The starting design is a 77-residue minibinder that lays its first strand along a strand of its target, a DUF306 domain-containing protein from Sphingomonadales, with its first and third helices resting alongside.

Target sequence: MRNALAMIVVSATLLGSCATAPSATSALSDTRWKIMRIDGAAPVMPDKASMRFDQNRLGANVGCNGIGGEYRIEGNRLIAGPLMATRMFCEGPVWQQEEAVNALLSAAPELLRSGKTLRLTSGGHTVEMELSES

Starting design: QIIIFDDEFSKKFKKYKKIYEKNGGKFSDKEFDDLFKRFMNEYGDDMEEEFGKFTESDLKEIKLFFKDFLLDEADNQ

The two are predicted to dock like this:
């Protein structure tokens, strides 16, 4: 009568496993990305606008000048440097976009990957990219 | 820190890119090393005059940048 009880077994709550994200550096290694937007605008030279990542080095070109250097990922930030770049003259208004990418990479941008898209953001600049098919 | 190679120095990279392209765009790691040694023998002092003495770490980065420039698909000039 009284001893046929609903024993509320308070199960020890299973602590939710936080899935650890893979290292962001390893997630970028050996990838090449087509740049689709620079500060909301299409690249002036869309056929040349790309960024690539090796294990510990990146390179980018949005016109005729390249920029490159070592990188690492710390949290959600891309830490790049020391950086090297050429500054050849090319026709057209590519200058502003090259300066934007150089400034972005120098400012340890936030990195957000969503499948085949990658966005880099500093306080003043945004670059949006799509994974290139090999 | 960012090192910017102006138009005059960039022409030196283009000279060596033409050598790479003339070889069909296929160099082994040893051939890249030899090409980089030639580049630095020809232009290294000029670069150090502009940018100061290079550490070993700087030279490693210049070599990697040189290789990237030679391999860059954006070669329409």
């Amino acid at each position: 009568m009284r001893n046929a009880l609903a024993m509320i077994v308070v199960s020890a709550t299973l602590l939710g496993s936080c899935a650890t994200a893979p290292s962001a550096t390893s997630a970028l290694s050996d990838t090449r990305w087509k740049i689709m937007r620079i500060d909301g605008a299409a690249p002036v030279m869309p056929d040349k606008a790309s960024m690539r990542f090796d294990q510990n080095r990146l390179g980018a070109n949005v016109g005729c000048n390249g920029i490159g250097g070592e990188y690492r990922i710390e949290g959600n930030r891309l830490i790049a440097g020391p950086l090297m770049a050429t500054r050849m003259f090319c026709e057209g208004p590519v200058w502003q976009q090259e300066e934007a990418v150089n400034a972005l990479l120098s400012a340890a941008p936030e990195l957000l990957r969503s499948g085949k898209t990658l966005r880099l953001t500093s306080g003043g600049h945004t670059v949006e990219m799509e994974l290139s098919e090999s | 820190q960012i090192i910017i190679f102006d138009d005059e120095f960039s022409k030196k990279f283009k000279k060596y890119k033409k050598i790479y392209e003339k070889n069909g765009g296929k160099f082994s790691d040893k051939e890249f090393d030899d090409l980089f040694k030639r580049f630095m023998n020809e232009y290294g002092d000029d670069m150090e005059e502009e940018f100061g003495k290079f550490t070993e770490s700087d030279l490693k980065e210049i070599k990697l940048f040189f290789k990237d420039f030679l391999l860059d698909e954006a070669d329409n000039q």

The binder's Gln1, Ile3 and Phe5 form backbone hydrogen bonds with the target's Leu83, Ala85 and Arg87. The binder's first helix covers the target's Met88, while its third sets Phe65 against the target's Ile67 and Met84 to Thr86, and Asp68 against the target's Arg52 and Arg57. All structures and binding effects described here come from computation, not from measurement.

Evaluating I2L with E73N suggests better binding to the target. On the binder's strand, Ile2 touches only the target's Leu83, whereas leucine, branching farther from the backbone, also reaches Ile67 and Met84. In the binder's tail, Glu73 has no steady partner, but Asn73 hydrogen bonds through its backbone to the target's Ser50. Either swap could be responsible, and both enter the current lead.

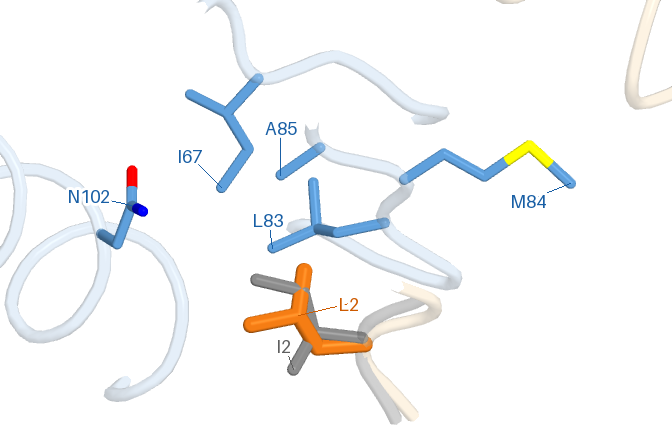
I2L is shown beside the target's Ile67, Leu83 and Met84, with the old side chain gray, the new one orange and target residues blue. Throughout, dashed lines are the polar contacts of just the one model drawn; the discussion ignores those that don't recur across predictions.

With D72E, N73K and Q77G, predicted affinity falls below that of the current lead. The binder's Asp72, in the third helix, forms a salt bridge with the target's Arg52 and lies against Gly59, Ala60 and Asn61. The longer glutamate makes only a hydrogen bond to Asn61, and Lys73 loses the bond to the target's Ser50. Binder position 77 has no steady contact either way, so the other swaps are the likelier causes.

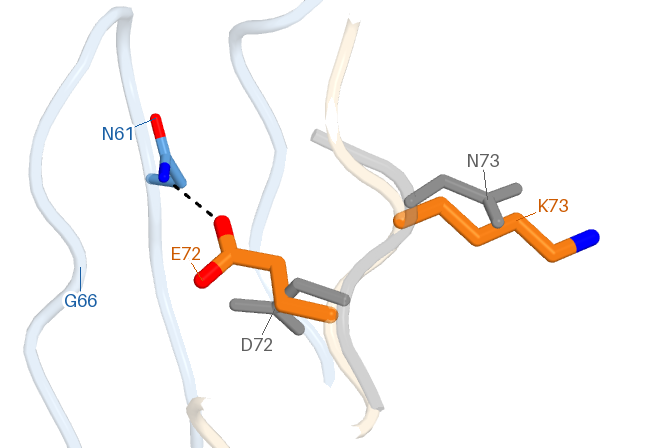
D72E and N73K are shown with the target's Asn61 and Gly66, the old binder laid onto the new pose.

The mutant combining D7V, E61M and Q77Y shows greatly reduced predicted binding. It cannot be placed reliably on the target. In the current lead, the binder's Asp7 touches the target's Met88 and hydrogen bonds to the backbone of Phe89, a bond that a valine side chain cannot make. The binder's Glu61 rests on the target's Met84 and Gln77 is free, but the blame cannot be apportioned.

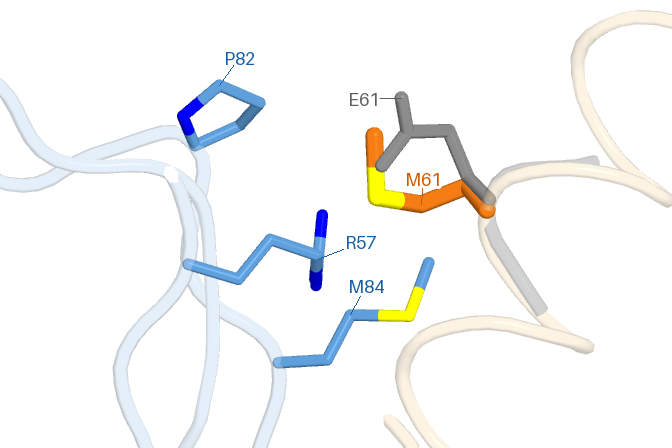
E61M is laid onto the earlier design's pose, near the target's Arg57, Pro82 and Met84.

Modelling A74S suggests poorer binding. Ala74, in the binder's tail, only grazes the target's Lys48, and serine finds no steady partner. The pose shifts, and the binder's first helix loses contacts with the target's Thr86 and Met88. The local contacts do not explain why so small a swap has this effect.

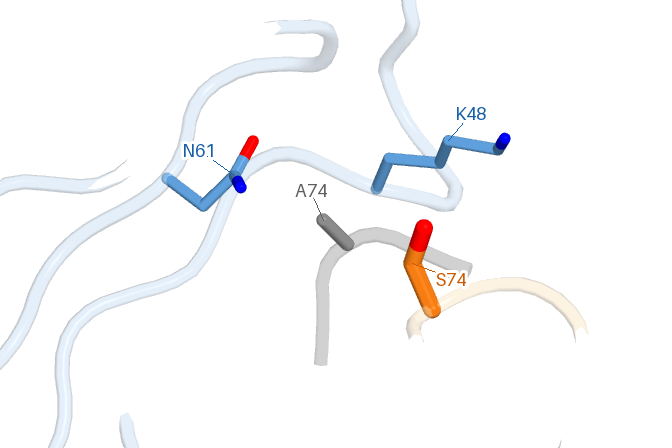
A74S is shown with the target's Lys48 and Asn61.

Under K14S and F65Y, computed affinity drops far below that of the current lead. The binder's Ser14 still touches the target's Met88, as lysine does. Its Tyr65 keeps the phenylalanine's packing and adds hydrogen bonds to the target backbone at Gly66 and Thr86, while its Asp75 loses a salt bridge to the target's Lys48. Burying a hydroxyl may cost more than the new bonds repay, though the contacts do not account for so large a loss and K14S may contribute.

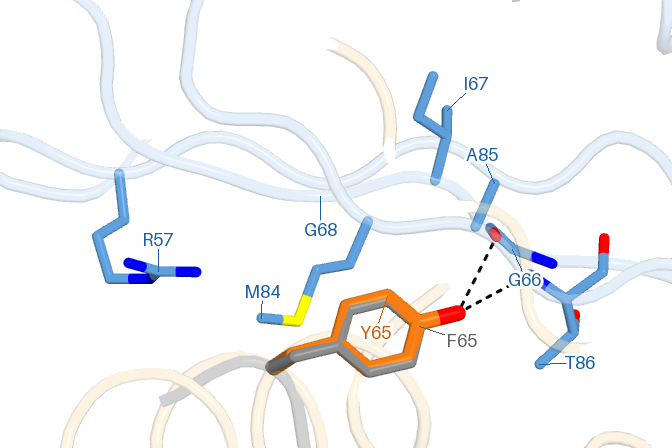
F65Y is shown among the target's Gly66, Ile67, Gly68, Met84, Ala85 and Thr86.

The L2V, F5Q and D6Y mutant shows much weaker predicted binding. No dependable pose emerges. In the current lead, the binder's Leu2 and Phe5 both lie against the target's Met84, while Asp6 merely brushes the target's Arg87. A shorter valine and a polar glutamine plausibly strip hydrophobic support from the paired strand, although neither is tested alone.

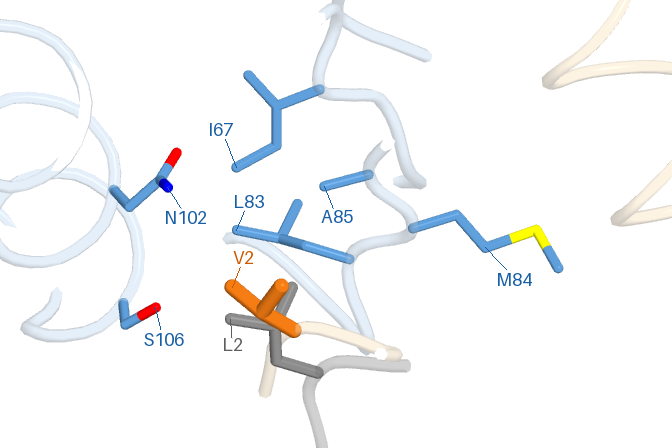
L2V is shown near the target's Ile67, Leu83, Met84 and Ala85.

Assessing F5A, D6E and D72A together suggests far poorer binding. Again the binder's position is uncertain. Alanine removes both the ring of its Phe5, which covers the target's Met84, and the charge of its Asp72, which pairs with the target's Arg52. D6E is a conservative swap at a marginal contact. This mutant and the previous one both alter positions 5 and 6, and the lost ring is the more plausible shared cause.

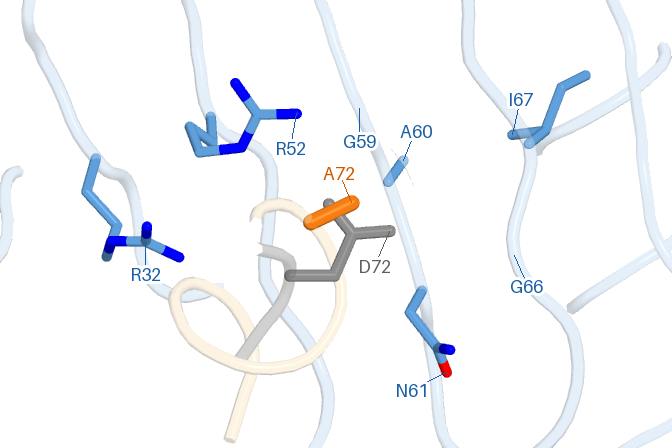
D72A is laid onto the earlier design's pose, near the target's Arg52, Gly59, Ala60 and Asn61.

For Q1N with A74Y, expected affinity is lower than for the current lead. The binder's Asn1 preserves the backbone bond to the target's Leu83 and also touches Pro82, while Tyr74 gives up the faint contact with the target's Lys48. Elsewhere, the binder's Phe65 and Phe69 lose contact with the target's Gly68 and Gly66, respectively. As with serine, replacing Ala74 accompanies looser packing at a distance, though Q1N may share the cost.

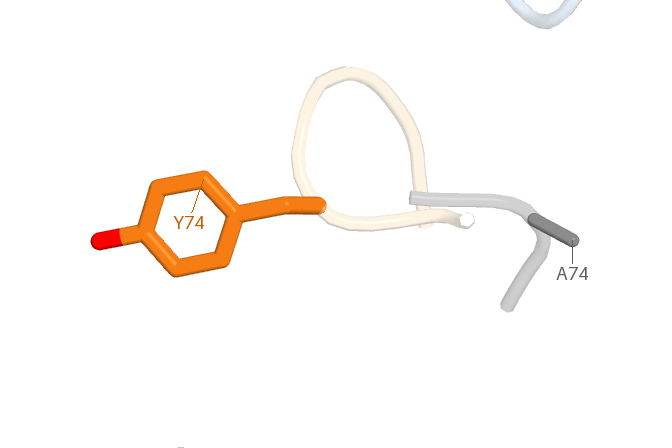
A74Y is shown with the old binder laid onto the new pose and no target residue close enough to draw.

The mutant carrying L64Y and N73K shows reduced predicted binding. In the binder's third helix, Tyr64 leans on the target's Arg57 just as leucine does. Lys73 again forfeits the bond to the target's Ser50, and packing on the target's Gly68, Thr86 and Met88 thins. The recurrence hints that asparagine helps seat the tail, although N73K never appears alone.

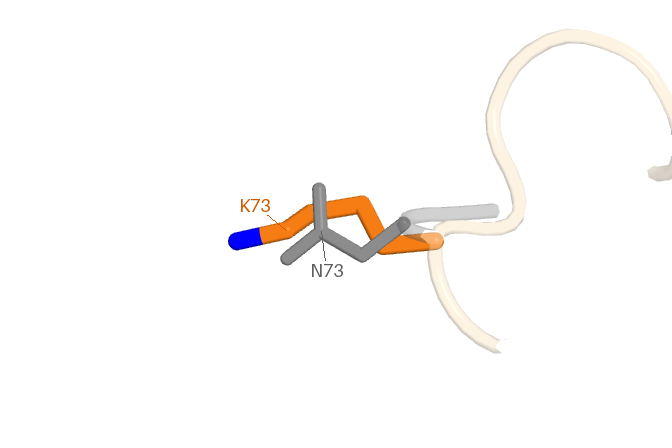
N73K is shown with the old binder laid onto the new pose and no target residue within drawing distance.

Modelling F13W with D68T suggests much poorer binding. The complex has no trustworthy arrangement. In the current lead, the binder's Asp68 forms salt bridges with the target's Arg52 and Arg57 and hydrogen bonds to the backbone of Gly69, a network that neutral threonine could not fully sustain. Tryptophan may also be too bulky where the binder's Phe13 meets the target's Thr86.

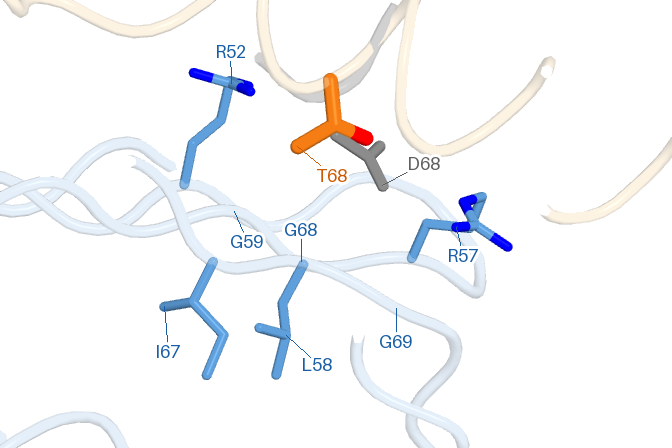
D68T is shown among the target's Arg52, Arg57, Gly68 and Gly69.

With L64N, predicted affinity improves over the current lead. The binder's Asn64 lies against the target's Arg57, as leucine does, and a small polar amide may suit this charged neighbor better than leucine or tyrosine. The contacts offer no clear explanation, since no new bond appears and the salt bridge from the binder's Asp75 to the target's Lys48 is lost. The swap is carried forward.

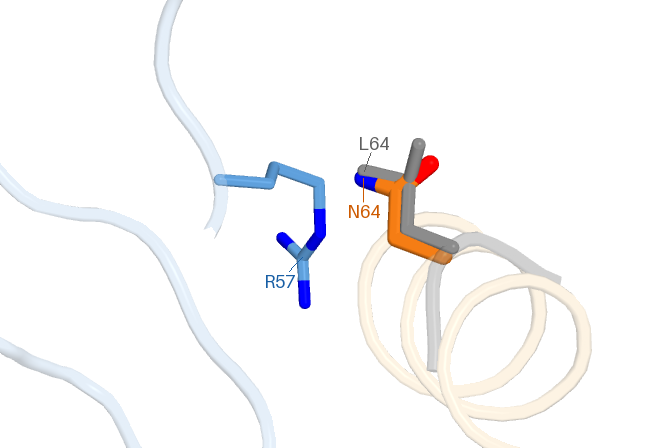
L64N is shown beside the target's Arg57.

The L2I, E61Q and D72V mutant shows essentially unchanged predicted binding. The binder's Ile2 retreats to the target's Leu83 alone, and Gln61 loses the glutamate's salt bridge to the target's Arg57. The binder's Val72 keeps the aspartate's contacts with the target's Gly59 and Asn61, adding Ala60 and a backbone bond to Ser50. A charge thus seems dispensable at position 72, but the current lead stands.

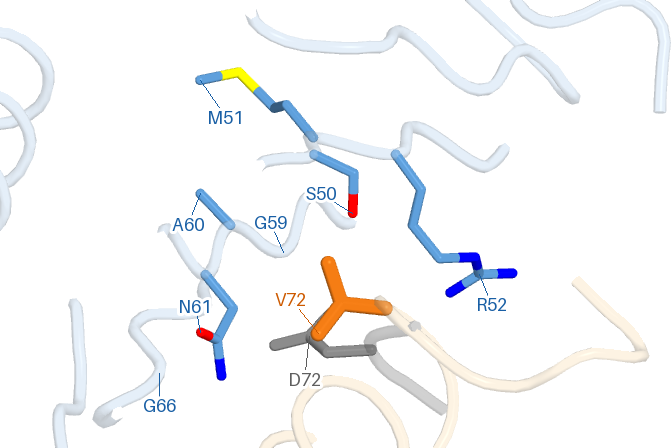
D72V is shown among the target's Ser50, Gly59, Ala60 and Asn61.

Evaluating K14Q, L71R and D72V together suggests better binding. The binder's Gln14 maintains the contact with the target's Met88. Where the binder's Leu71 only rests on the target's Arg52, arginine adds a backbone hydrogen bond to it and a salt bridge to Asp54, despite bringing positive charges together. The binder's Val72 settles on the target's Ser50, Met51, Gly59 and Ala60. The new bridge and nonpolar packing plausibly help, though no swap is isolated, and all three join the current lead.

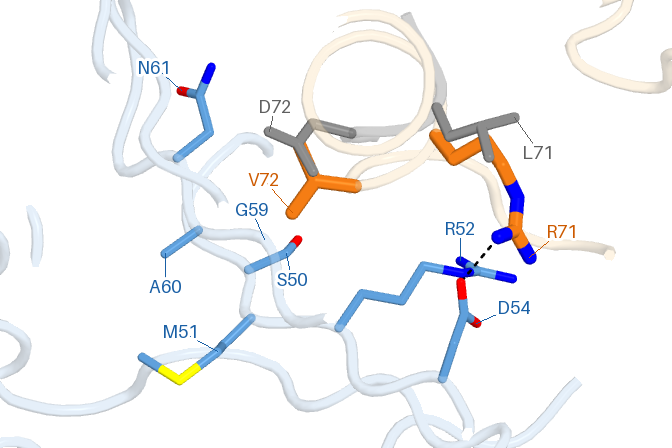
D72V and L71R are shown with the target's Ser50, Met51, Arg52, Asp54, Gly59 and Ala60.

Under I4V, E50N and F51L, computed affinity stays about level with the current lead. The binder's Val4 meets the target's Arg87 as isoleucine does, and both residues suit a strand. Positions 50 and 51, in the binder's second helix, have no steady target contact before or after. These swaps are not kept.

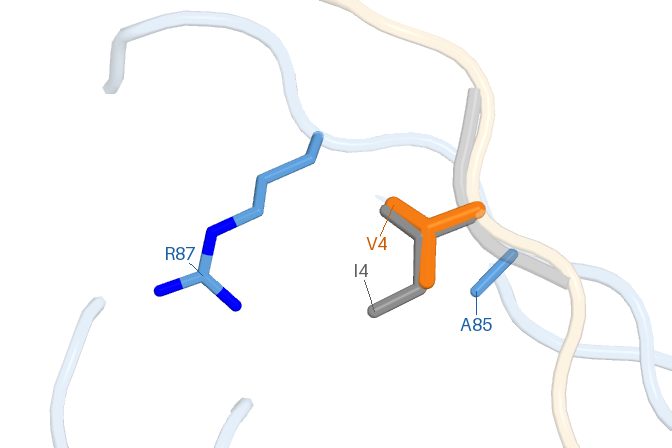
I4V is shown beside the target's Ala85 and Arg87.

The mutant pairing L2I with I4V shows much the same predicted binding. The binder's Ile2 keeps leucine's contacts with the target's Leu83 and Met84 and reaches Ile67, while Val4 stays on the target's Arg87. The binder's Gln1 loses its backbone bond to the target's Leu83. Leucine therefore seems to hold no clear advantage over isoleucine in this setting, and the current lead is unchanged.

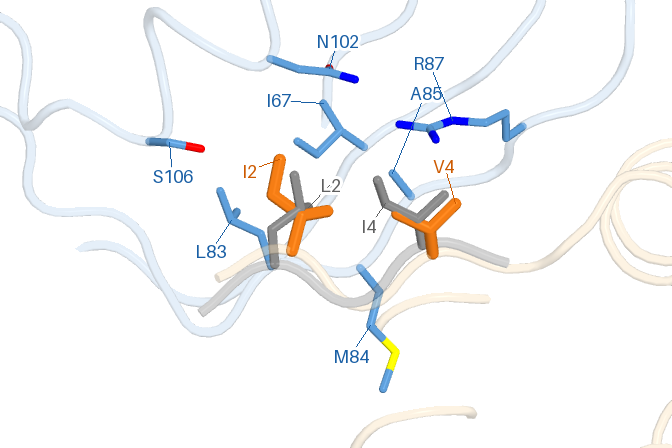
L2I and I4V are shown along the target's Ile67, Leu83, Met84, Ala85 and Arg87.

Modelling E61Q alone suggests about equal binding. The binder's Glu61 bridges to the target's Arg57 and rests on Met84, whereas glutamine only skims Pro82 and Met84. That bridge apparently adds little, perhaps because the binder's Asp68 already pairs with the same arginine. The swap is not adopted.

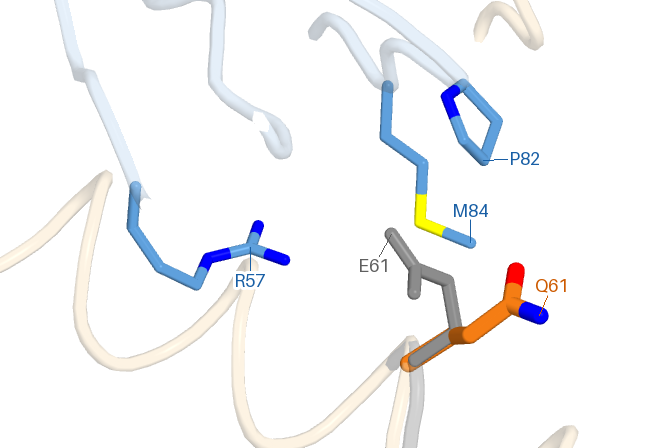
E61Q is shown with the target's Arg57, Pro82 and Met84.

The best design overall carries I2L, K14Q, L64N, L71R, D72V and E73N. It is predicted to bind far better than the starting design, with a confidently modelled interface.

Final design: QLIIFDDEFSKKFQKYKKIYEKNGGKFSDKEFDDLFKRFMNEYGDDMEEEFGKFTESDLKEIKNFFKDFLRVNADNQ

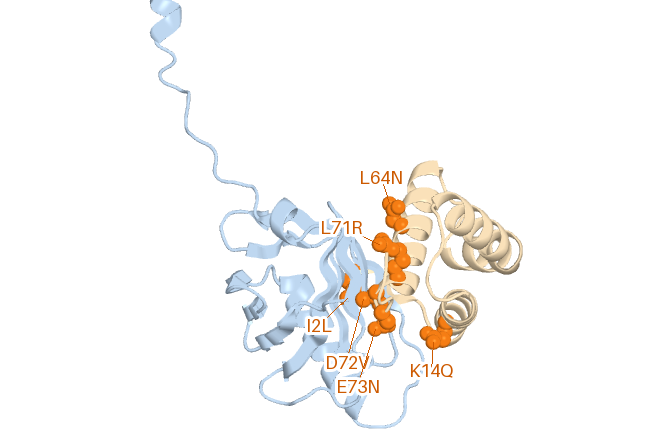
The whole final complex is shown with the target pale blue, the binder pale orange and the side chains that differ from the start as orange spheres.

For this target, the predictions favor a binder strand paired with the target's Leu83 to Arg87, with leucine or isoleucine at binder position 2, isoleucine or valine at 4, and phenylalanine at 5. The binder's Phe13 and Phe65 cover the adjoining target surface around Thr86, and its Asp7 holds the backbone of the target's Phe89. Along the binder's third helix, they favor a small amide at 64 and aspartate at 68 facing the target's Arg57, arginine at 71 reaching the target's Asp54, and compact valine at 72, followed by Asn73 near the target's Ser50 and by Ala74. The charge at binder position 61 appears optional.

The predictions argue against serine at binder position 74 and, less firmly because these swaps come in groups, against removing the Phe5 ring, enlarging Phe13 or Phe65, neutralizing Asp7 or Asp68, or placing glutamate at 72, lysine at 73 or tyrosine at 74.